Biochemist: The target is a histidine kinase from Alcaligenaceae, possibly just one domain of it, and the binder is a 67-residue minibinder.

Target sequence: MPSFNRMAKDLRQAEADRELMLAGISHDLCTPLARMRLEIEMSGVSEDARQAIDEDLGQIDHSIGQLMEYARPAGTLPQLATDISSVLAELYERERSHTASLGGELEASIDPGLRARITALDLKRIVSNLIENARRYGRSSDGLAHLAISVHSEGNILAIEVADRGPGIAPEEVDRLLRPFSRGEAARTGVSGAGLGLAIVERLLKHVGGSLRMLPRQGGGLIARIELPKAKFRNYQLDSENQ

Starting design: SEREEAIEAYRELLRAYKKQIDYFASGKIPLGSPEALEEIRKFAKSLTSHLDEMRKLLKKYREEKAR

A model of the two together, with the target as the first chain:
Amino acid sequence: MPSFNRMAKDLRQAEADRELMLAGISHDLCTPLARMRLEIEMSGVSEDARQAIDEDLGQIDHSIGQLMEYARPAGTLPQLATDISSVLAELYERERSHTASLGGELEASIDPGLRARITALDLKRIVSNLIENARRYGRSSDGLAHLAISVHSEGNILAIEVADRGPGIAPEEVDRLLRPFSRGEAARTGVSGAGLGLAIVERLLKHVGGSLRMLPRQGGGLIARIELPKAKFRNYQLDSENQ
Amino acid sequence: SEREEAIEAYRELLRAYKKQIDYFASGKIPLGSPEALEEIRKFAKSLTSHLDEMRKLLKKYREEKAR
Repeated sequence: MPSFNRMAKDLRQAEADRELMLAGISHDLCTPLARMRLEIEMSGVSEDARQAIDEDLGQIDHSIGQLMEYARPAGTLPQLATDISSVLAELYERERSHTASLGGELEASIDPGLRARITALDLKRIVSNLIENARRYGRSSDGLAHLAISVHSEGNILAIEVADRGPGIAPEEVDRLLRPFSRGEAARTGVSGAGLGLAIVERLLKHVGGSLRMLPRQGGGLIARIELPKAKFRNYQLDSENQ
Repeated sequence: SEREEAIEAYRELLRAYKKQIDYFASGKIPLGSPEALEEIRKFAKSLTSHLDEMRKLLKKYREEKAR
């Protein structure tokens, strides 16, 4: 019966149409900003006015980039589970080098052979956002980031934790930080980049059935904990004998 | 002056557009819906139109300075 193939084709077409629409929106927003920045350079307005308008346009350009990243669809769930241990080990090496270049440190404890149905790209997007937040906002009193990542199995889930030794989060602020733009007043008046990064993480996790929690760390600091469903290995064609 | 007031009005408009973009990214709107994407497309056309008006203003300043 071809109805399954028709449904699969229709789903692929809808996804393609959405991607085309997003690309069009991005182009329609970015092109006039680029033209405006050039026109400002040649405009002859006062230097103060030119700098102020250029700053405003730069902030809009940055916000558009954040929106496009937030709106970009999650990757199609892979048919075969991804070796997240290998993906995260590779990401760790790059993030360790970057953290060290800033005088901090990043340690890792990654159990081998862990698998989940998530694309390597989306997994990297999630975890790199958490590491960047920890690097920026989880600095200890010495001004340096002391970070750890752990990846381990807990029954039917995989737990990925990014921990810092920073100031932590007041318990009453935890729920507010998990909601884009409904974050606490400190987030509204403070570091806006942290909120958008967490919004991206939440959207990607919702797609794969995962979750994010913020936990206090024993001895000070914060733990950003991701939980993903473990991949099942029932994708063998041999199971289709049942008819 | 009239010129300075026009520039500040455009800057206020740019800040309002930034606020709207941040709202779209807020998670309060389900971005998977066709309605949300069409709303963002309409917003993009509005922003482009207003940026074109601002470009014309800046071009007018360039021509006046060149005199």

How does it sit?

Structural biologist: Its two helices lie against a largely helical surface. The binder's first helix follows the target from Ile53 to Leu67, and its second runs from Arg18 to Ser43, covering hydrophobic residues such as Leu29 and Met36. Every structure and binding change here is a computed prediction, not an observation. Each candidate is compared with the working design, which is replaced only when predicted binding improves.

Biochemist: Give me a call on mutating binder lysine 18 to glutamine, alanine 44 to glycine and arginine 62 to leucine. Lys18 touches target Gln59, Ala44 touches Leu29, and Arg62 forms a salt bridge with Glu39.

Structural biologist: Cut; predicted binding worsens, and no reliable placement emerges. Leucine cannot keep the salt bridge and glycine tends to destabilize helices, but any of the three could be responsible.

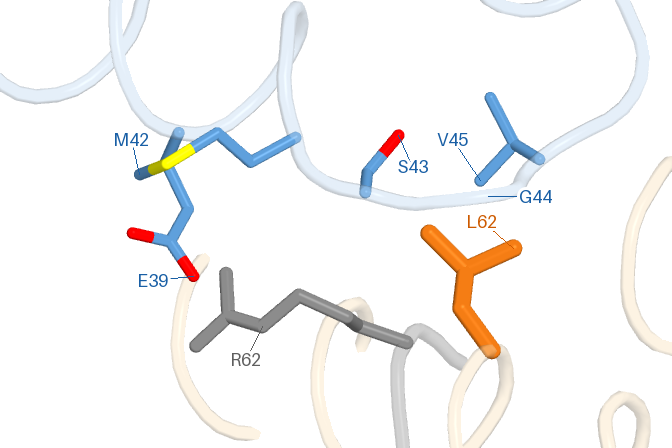
Arginine 62 to leucine, overlaid on the earlier pose near target Glu39, Met42 and Ser43, with the old side chain gray, the new orange and target residues blue. Each close-up shows one of several predicted models, with close polar atoms joined by dashes; a bond that most other predictions lack is treated as absent in the text.

Biochemist: How would the binder fare with glutamate 8 to lysine, arginine 41 to lysine and lysine 45 to alanine? Only Arg41 has a consistent partner, target Met21.

Structural biologist: Likely on par with the working design. None of the new residues engages the target, so the Met21 contact from this position seems dispensable.

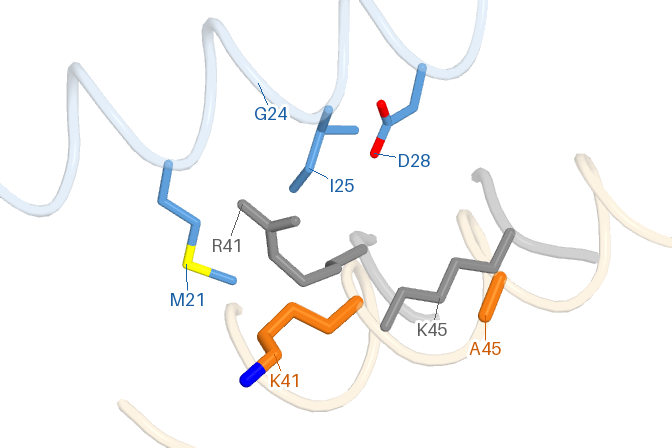
Arginine 41 to lysine and lysine 45 to alanine, near target Met21, Ile25 and Asp28.

Biochemist: What's the verdict on threonine 48 to arginine? Thr48 rests against target Pro32.

Structural biologist: Neutral, with predicted binding unchanged. Arg48 keeps Pro32 and adds a salt bridge to target Asp28. Water may compete with that pairing, and binder Leu14 and Leu37 lose some packing.

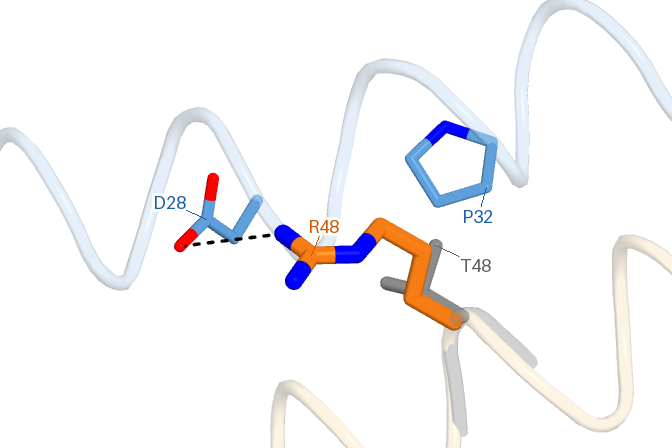
Threonine 48 to arginine, beside target Asp28 and Pro32.

Biochemist: Is the interaction reinforced by leucine 37 to isoleucine with glutamate 38 to arginine? Leu37 meets target Arg18, Met21 and Leu22, while Glu38 grazes Met21.

Structural biologist: No, likely left as is. Ile37 keeps the same partners and Arg38 finds none, suggesting that either aliphatic shape suits position 37.

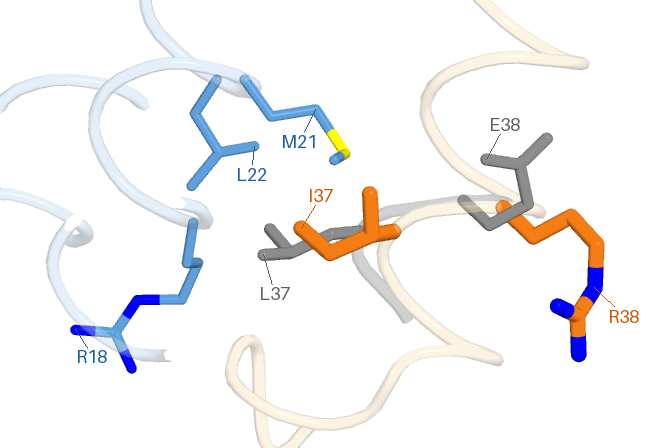
Leucine 37 to isoleucine and glutamate 38 to arginine, by target Arg18, Met21 and Leu22.

Biochemist: I'm deciding whether to order serine 26 to alanine, glutamate 38 to phenylalanine and arginine 62 to lysine. Ser26 touches target Pro180 and Phe181, Glu38 skims Met21, and Arg62 pairs with Glu39. Better or worse?

Structural biologist: Worse; predicted binding drops, and the docking becomes uncertain. Lysine keeps the charge but may not reproduce arginine's geometry. The other mutations are suspects too.

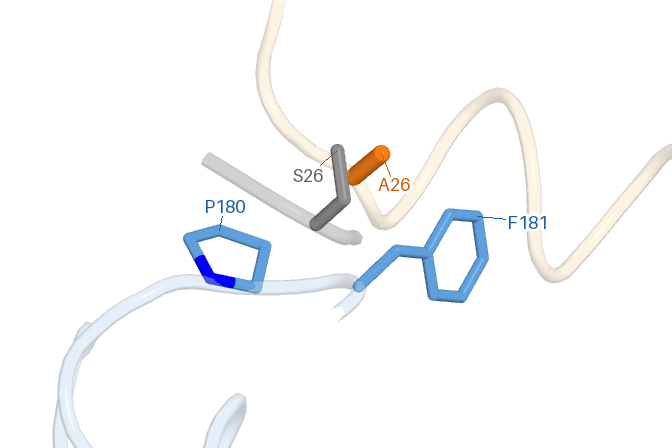
Serine 26 to alanine, near target Pro180 and Phe181.

Biochemist: If methionine 54 to isoleucine were the only difference, would binding remain the same? Met54 lies against target Met36 and Ile53.

Structural biologist: Yes, it is predicted to stay about level. Ile54 loses both contacts, perhaps for lack of reach, so they seem to contribute little here.

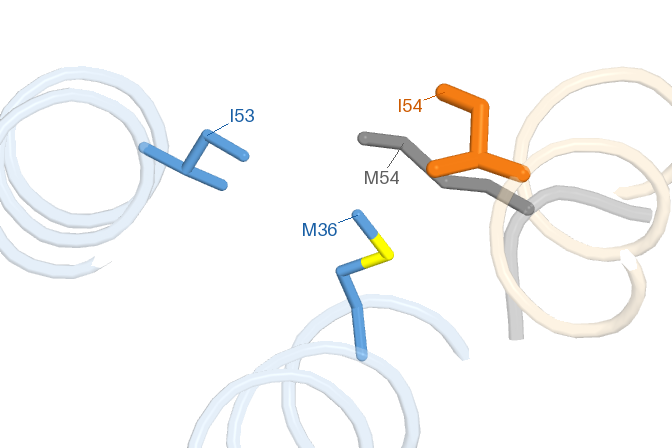
Methionine 54 to isoleucine, with target Met36 and Ile53.

Biochemist: Keep, cut or indifferent on arginine 11 to phenylalanine, phenylalanine 24 to glutamate and glycine 32 to glutamine? Arg11 pairs with target Asp56, Phe24 covers Leu67, and Gly32 brushes Arg18.

Structural biologist: Cut; predicted binding is far worse, with no convincing complex. Removing a salt bridge and putting a charge against a leucine are both plausible causes, but this candidate cannot separate them.

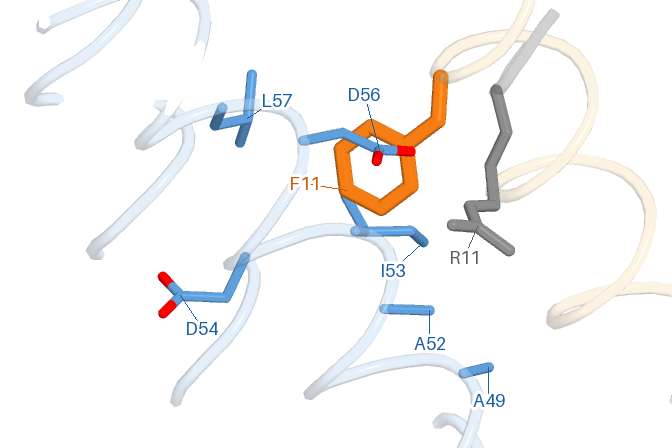
Arginine 11 to phenylalanine, overlaid on the earlier pose near target Ala52, Ile53 and Asp56.

Biochemist: Were the binder to carry lysine 28 to histidine, how would it fare? This loop residue only just reaches target Pro180 and Phe181.

Structural biologist: Likely about as well as before. His28 makes no lasting contact, and there was probably little to lose.

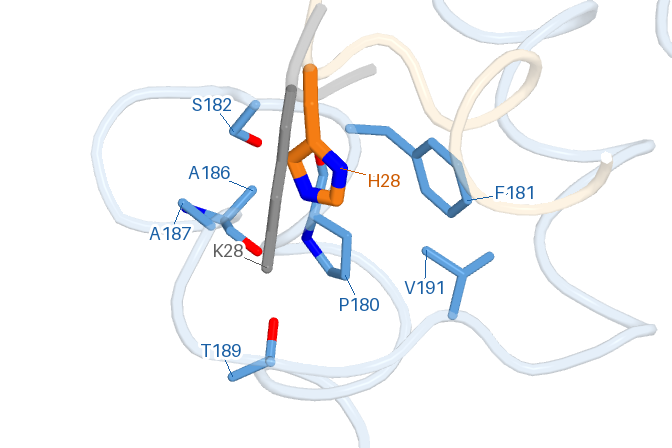
Lysine 28 to histidine, near target Pro180, Phe181 and Val191.

Biochemist: Your verdict on phenylalanine 24 to tyrosine with arginine 55 to isoleucine? Phe24 covers target Leu67, and Arg55 lies along Met36 and Glu39.

Structural biologist: Favourable: predicted binding improves, and this becomes the working design. Tyr24 retains Leu67. Ile55 keeps its partners and adds target Arg35, which also gains a salt bridge with binder Asp52. Replacing a positive charge beside Arg35 with a hydrophobic group may help, though neither mutation is isolated.

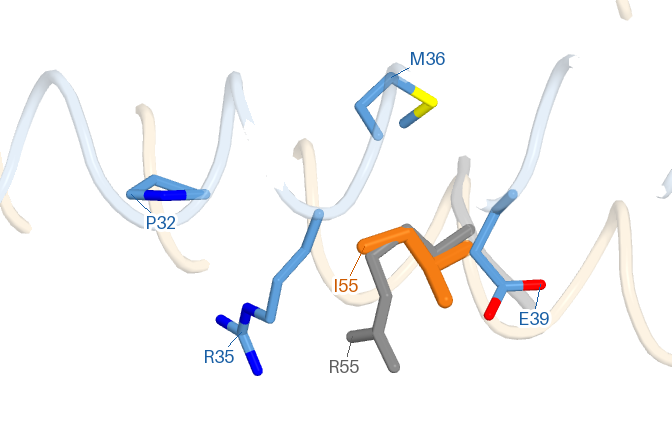
Arginine 55 to isoleucine, among target Pro32, Arg35, Met36 and Glu39.

Biochemist: Would arginine 15 to lysine with glycine 32 to glutamine reinforce the interaction? Arg15 lightly touches target Asp56, as Gly32 does Arg18.

Structural biologist: No, likely no real change. Both contacts stay marginal. Gln32 is tolerated here, which points toward positions 11 or 24 in the earlier candidate that contained it.

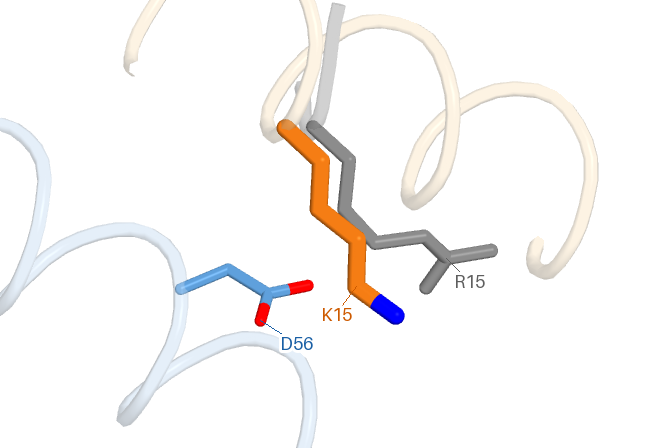
Arginine 15 to lysine, near target Asp56.

Biochemist: Should I order arginine 3 to glutamate? In the working design, Arg3 hydrogen-bonds to the backbone of target Gly44 and touches Val45.

Structural biologist: No; predicted binding drops sharply. Glu3 holds neither contact. A carboxylate cannot donate a hydrogen bond to a backbone carbonyl, so this end of the helix probably loses an anchor.

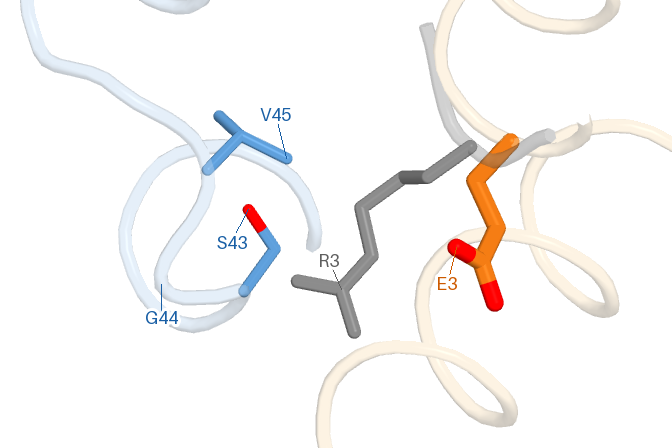
Arginine 3 to glutamate, by target Ser43, Gly44 and Val45.

Biochemist: Would binding remain the same with isoleucine 21 to leucine, alanine 25 to glutamate and tyrosine 61 to isoleucine? Ile21 contacts target Ser63, Ile64 and Leu67, Ala25 touches Leu67, and Tyr61 now has no regular partner.

Structural biologist: No, it is predicted to increase, giving a new working design. The binder shifts. Leu21 meets target Leu196, and Glu25 pairs with Arg188 and hydrogen-bonds to the backbones of Phe181 and Leu196, while Ile61 stays unengaged. Binder Tyr10 takes over target Asp56 from Arg11, and Tyr17 reaches Ile60. Glu25 plausibly secures this arrangement, but the gain belongs to the set.

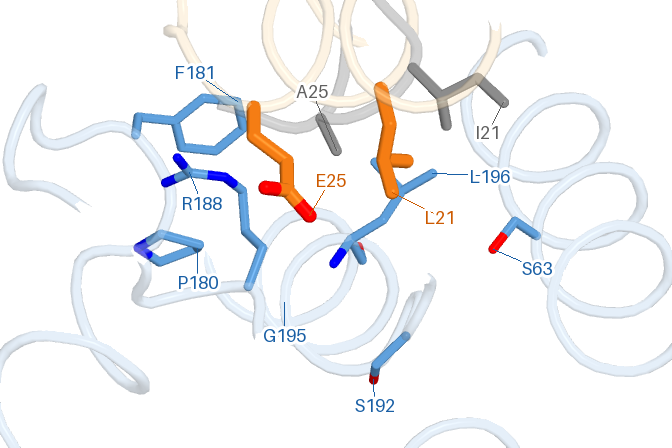
Alanine 25 to glutamate and isoleucine 21 to leucine, with the old binder overlaid on the new pose, near target Phe181, Arg188 and Leu196.

Biochemist: Give me a call on methionine 54 to tryptophan. Met54 now touches target Met36.

Structural biologist: Cut; predicted binding worsens. Trp54 adds target Ile40 and Ile53, but binder Leu58 loses Met36 and Ile40. The smaller isoleucine was tolerated earlier, so the bulky ring probably crowds out its neighbour.

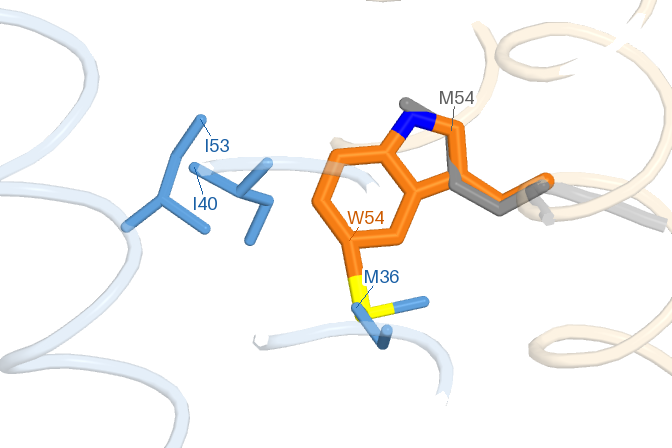
Methionine 54 to tryptophan, with target Met36, Ile40 and Ile53.

Biochemist: How would glutamate 25 to isoleucine with lysine 28 to arginine fare? Glu25 holds target Phe181, Arg188 and Leu196, while Lys28 is essentially free.

Structural biologist: Likely far worse than the working design. Ile25 touches target Leu67 and Leu196 but loses the polar bonds, and Arg28 merely grazes Phe181. The binder moves, giving up contacts from Tyr10 and Tyr17. Since position 28 accepted histidine earlier, losing the glutamate is the likelier cause.

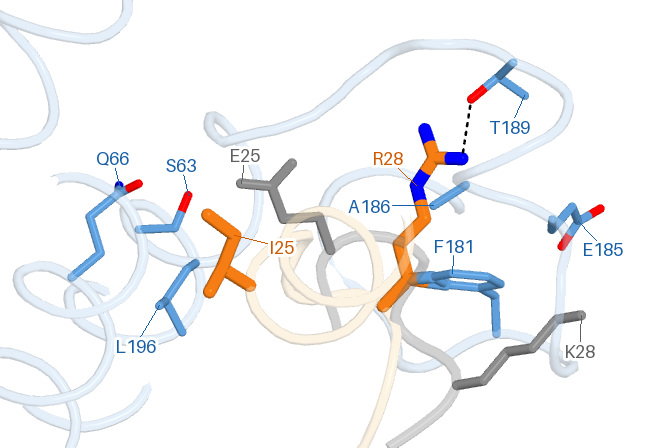
Glutamate 25 to isoleucine and lysine 28 to arginine, with the old binder overlaid on the new pose, near target Gln66, Phe181 and Leu196.

Biochemist: What's the verdict on serine 26 to methionine with leucine 51 to tryptophan? Ser26 skims target Phe181 and Arg183, and Leu51 nestles among Pro32, Leu33 and Met36.

Structural biologist: Unfavourable, with much weaker predicted binding. Met26 reaches target Tyr70 and Trp51 loses Leu33. The binder shifts, breaking its hydrogen bonds from Tyr10 and Tyr17. Either larger side chain could be forcing that move.

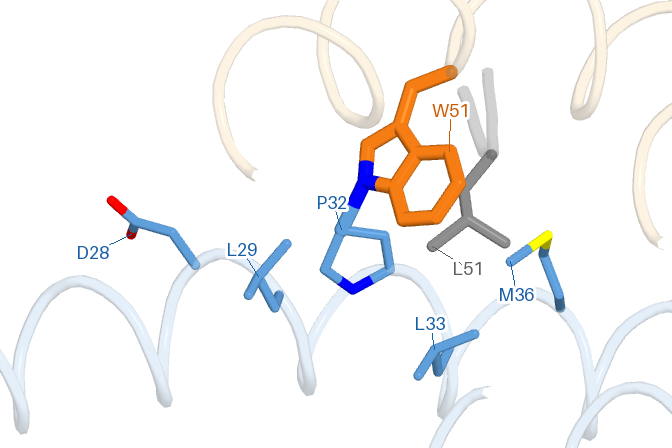
Leucine 51 to tryptophan, by target Pro32, Leu33 and Met36.

Biochemist: Is the interaction reinforced by leucine 37 to tyrosine with leucine 58 to arginine? Leu37 meets target Arg18, Met21 and Leu22, and Leu58 meets Met36, Glu39 and Ile40.

Structural biologist: No, likely badly undermined, and no trustworthy binding mode remains. Tyrosine may be too large for its spot, or arginine's charge may sit poorly against Met36 and Ile40.

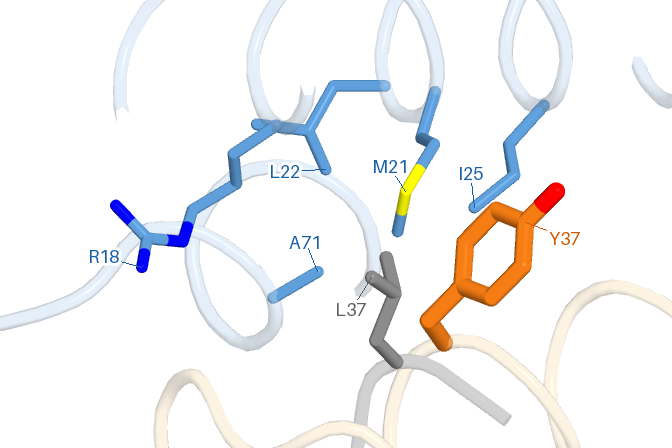
Leucine 37 to tyrosine, near target Arg18, Met21 and Leu22.

Biochemist: I'm weighing an order for tyrosine 24 to phenylalanine. Tyr24 lies against target Leu67 and Tyr70. Better or worse?

Structural biologist: Better; predicted binding improves, so it is carried forward. Phe24 keeps both partners, while binder Leu21 gains target Ser192 and binder Ile40 gains Ala71. The hydroxyl may have been awkward to bury. This also hints that Ile55 drove the earlier paired gain, although the pose has changed since.

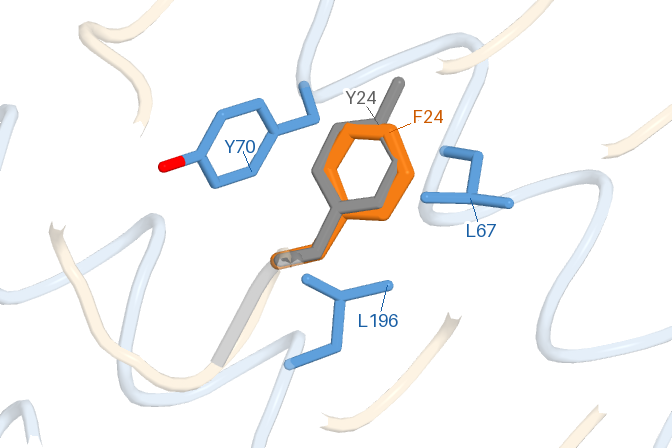
Tyrosine 24 to phenylalanine, with target Leu67, Tyr70 and Leu196.

Biochemist: Where does that leave the design?

Structural biologist: That candidate is the best overall, predicted to bind far better than the start, with a confidently modelled interface. It carries Leu21, Glu25, Ile55 and Ile61, with Phe24 restored.

Final design: SEREEAIEAYRELLRAYKKQLDYFESGKIPLGSPEALEEIRKFAKSLTSHLDEMIKLLKKIREEKAR

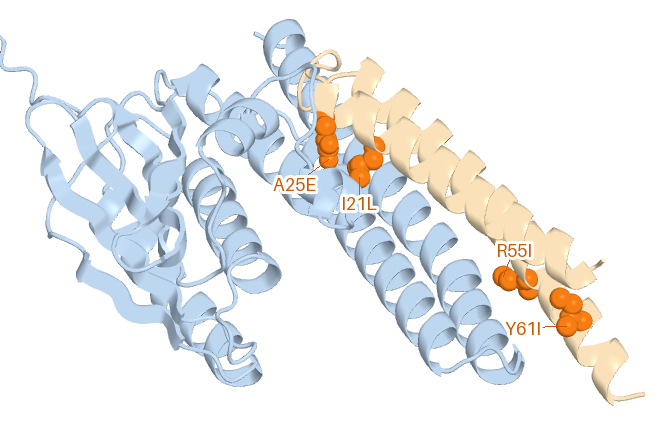
The whole final complex, with the target pale blue, the binder pale orange and side chains that differ from the start as orange spheres.

Biochemist: So what does this target want from a binder?

Structural biologist: The predictions favor moderately sized hydrophobic residues along the binder's second helix: leucine or isoleucine at 37, and Leu51, Met54, Ile55 and Leu58 around target Met36. Binder Arg62 flanks them, pairing with target Glu39.

On the first helix, they favor Tyr10 and Tyr17 hydrogen-bonding to target Asp56 and Ser63, Leu21 beside Ser192, and a plain phenyl ring at 24 against Leu67 and Tyr70. Glutamate suits position 25, where the bond to the target's Leu196 backbone persists in the final model although the Arg188 salt bridge does not. The binder's loop also grips target Tyr70 and Arg203.

They argue against tryptophan at 54 and glutamate at 3, though Arg3 is outside the final interface. Less certainly, because these came in combinations, avoid large aromatics at 37 or 51, a charge at 24 or 58, and a hydrophobic residue at 25. Extra contacts seem to help little when they cost the neighbouring residues theirs.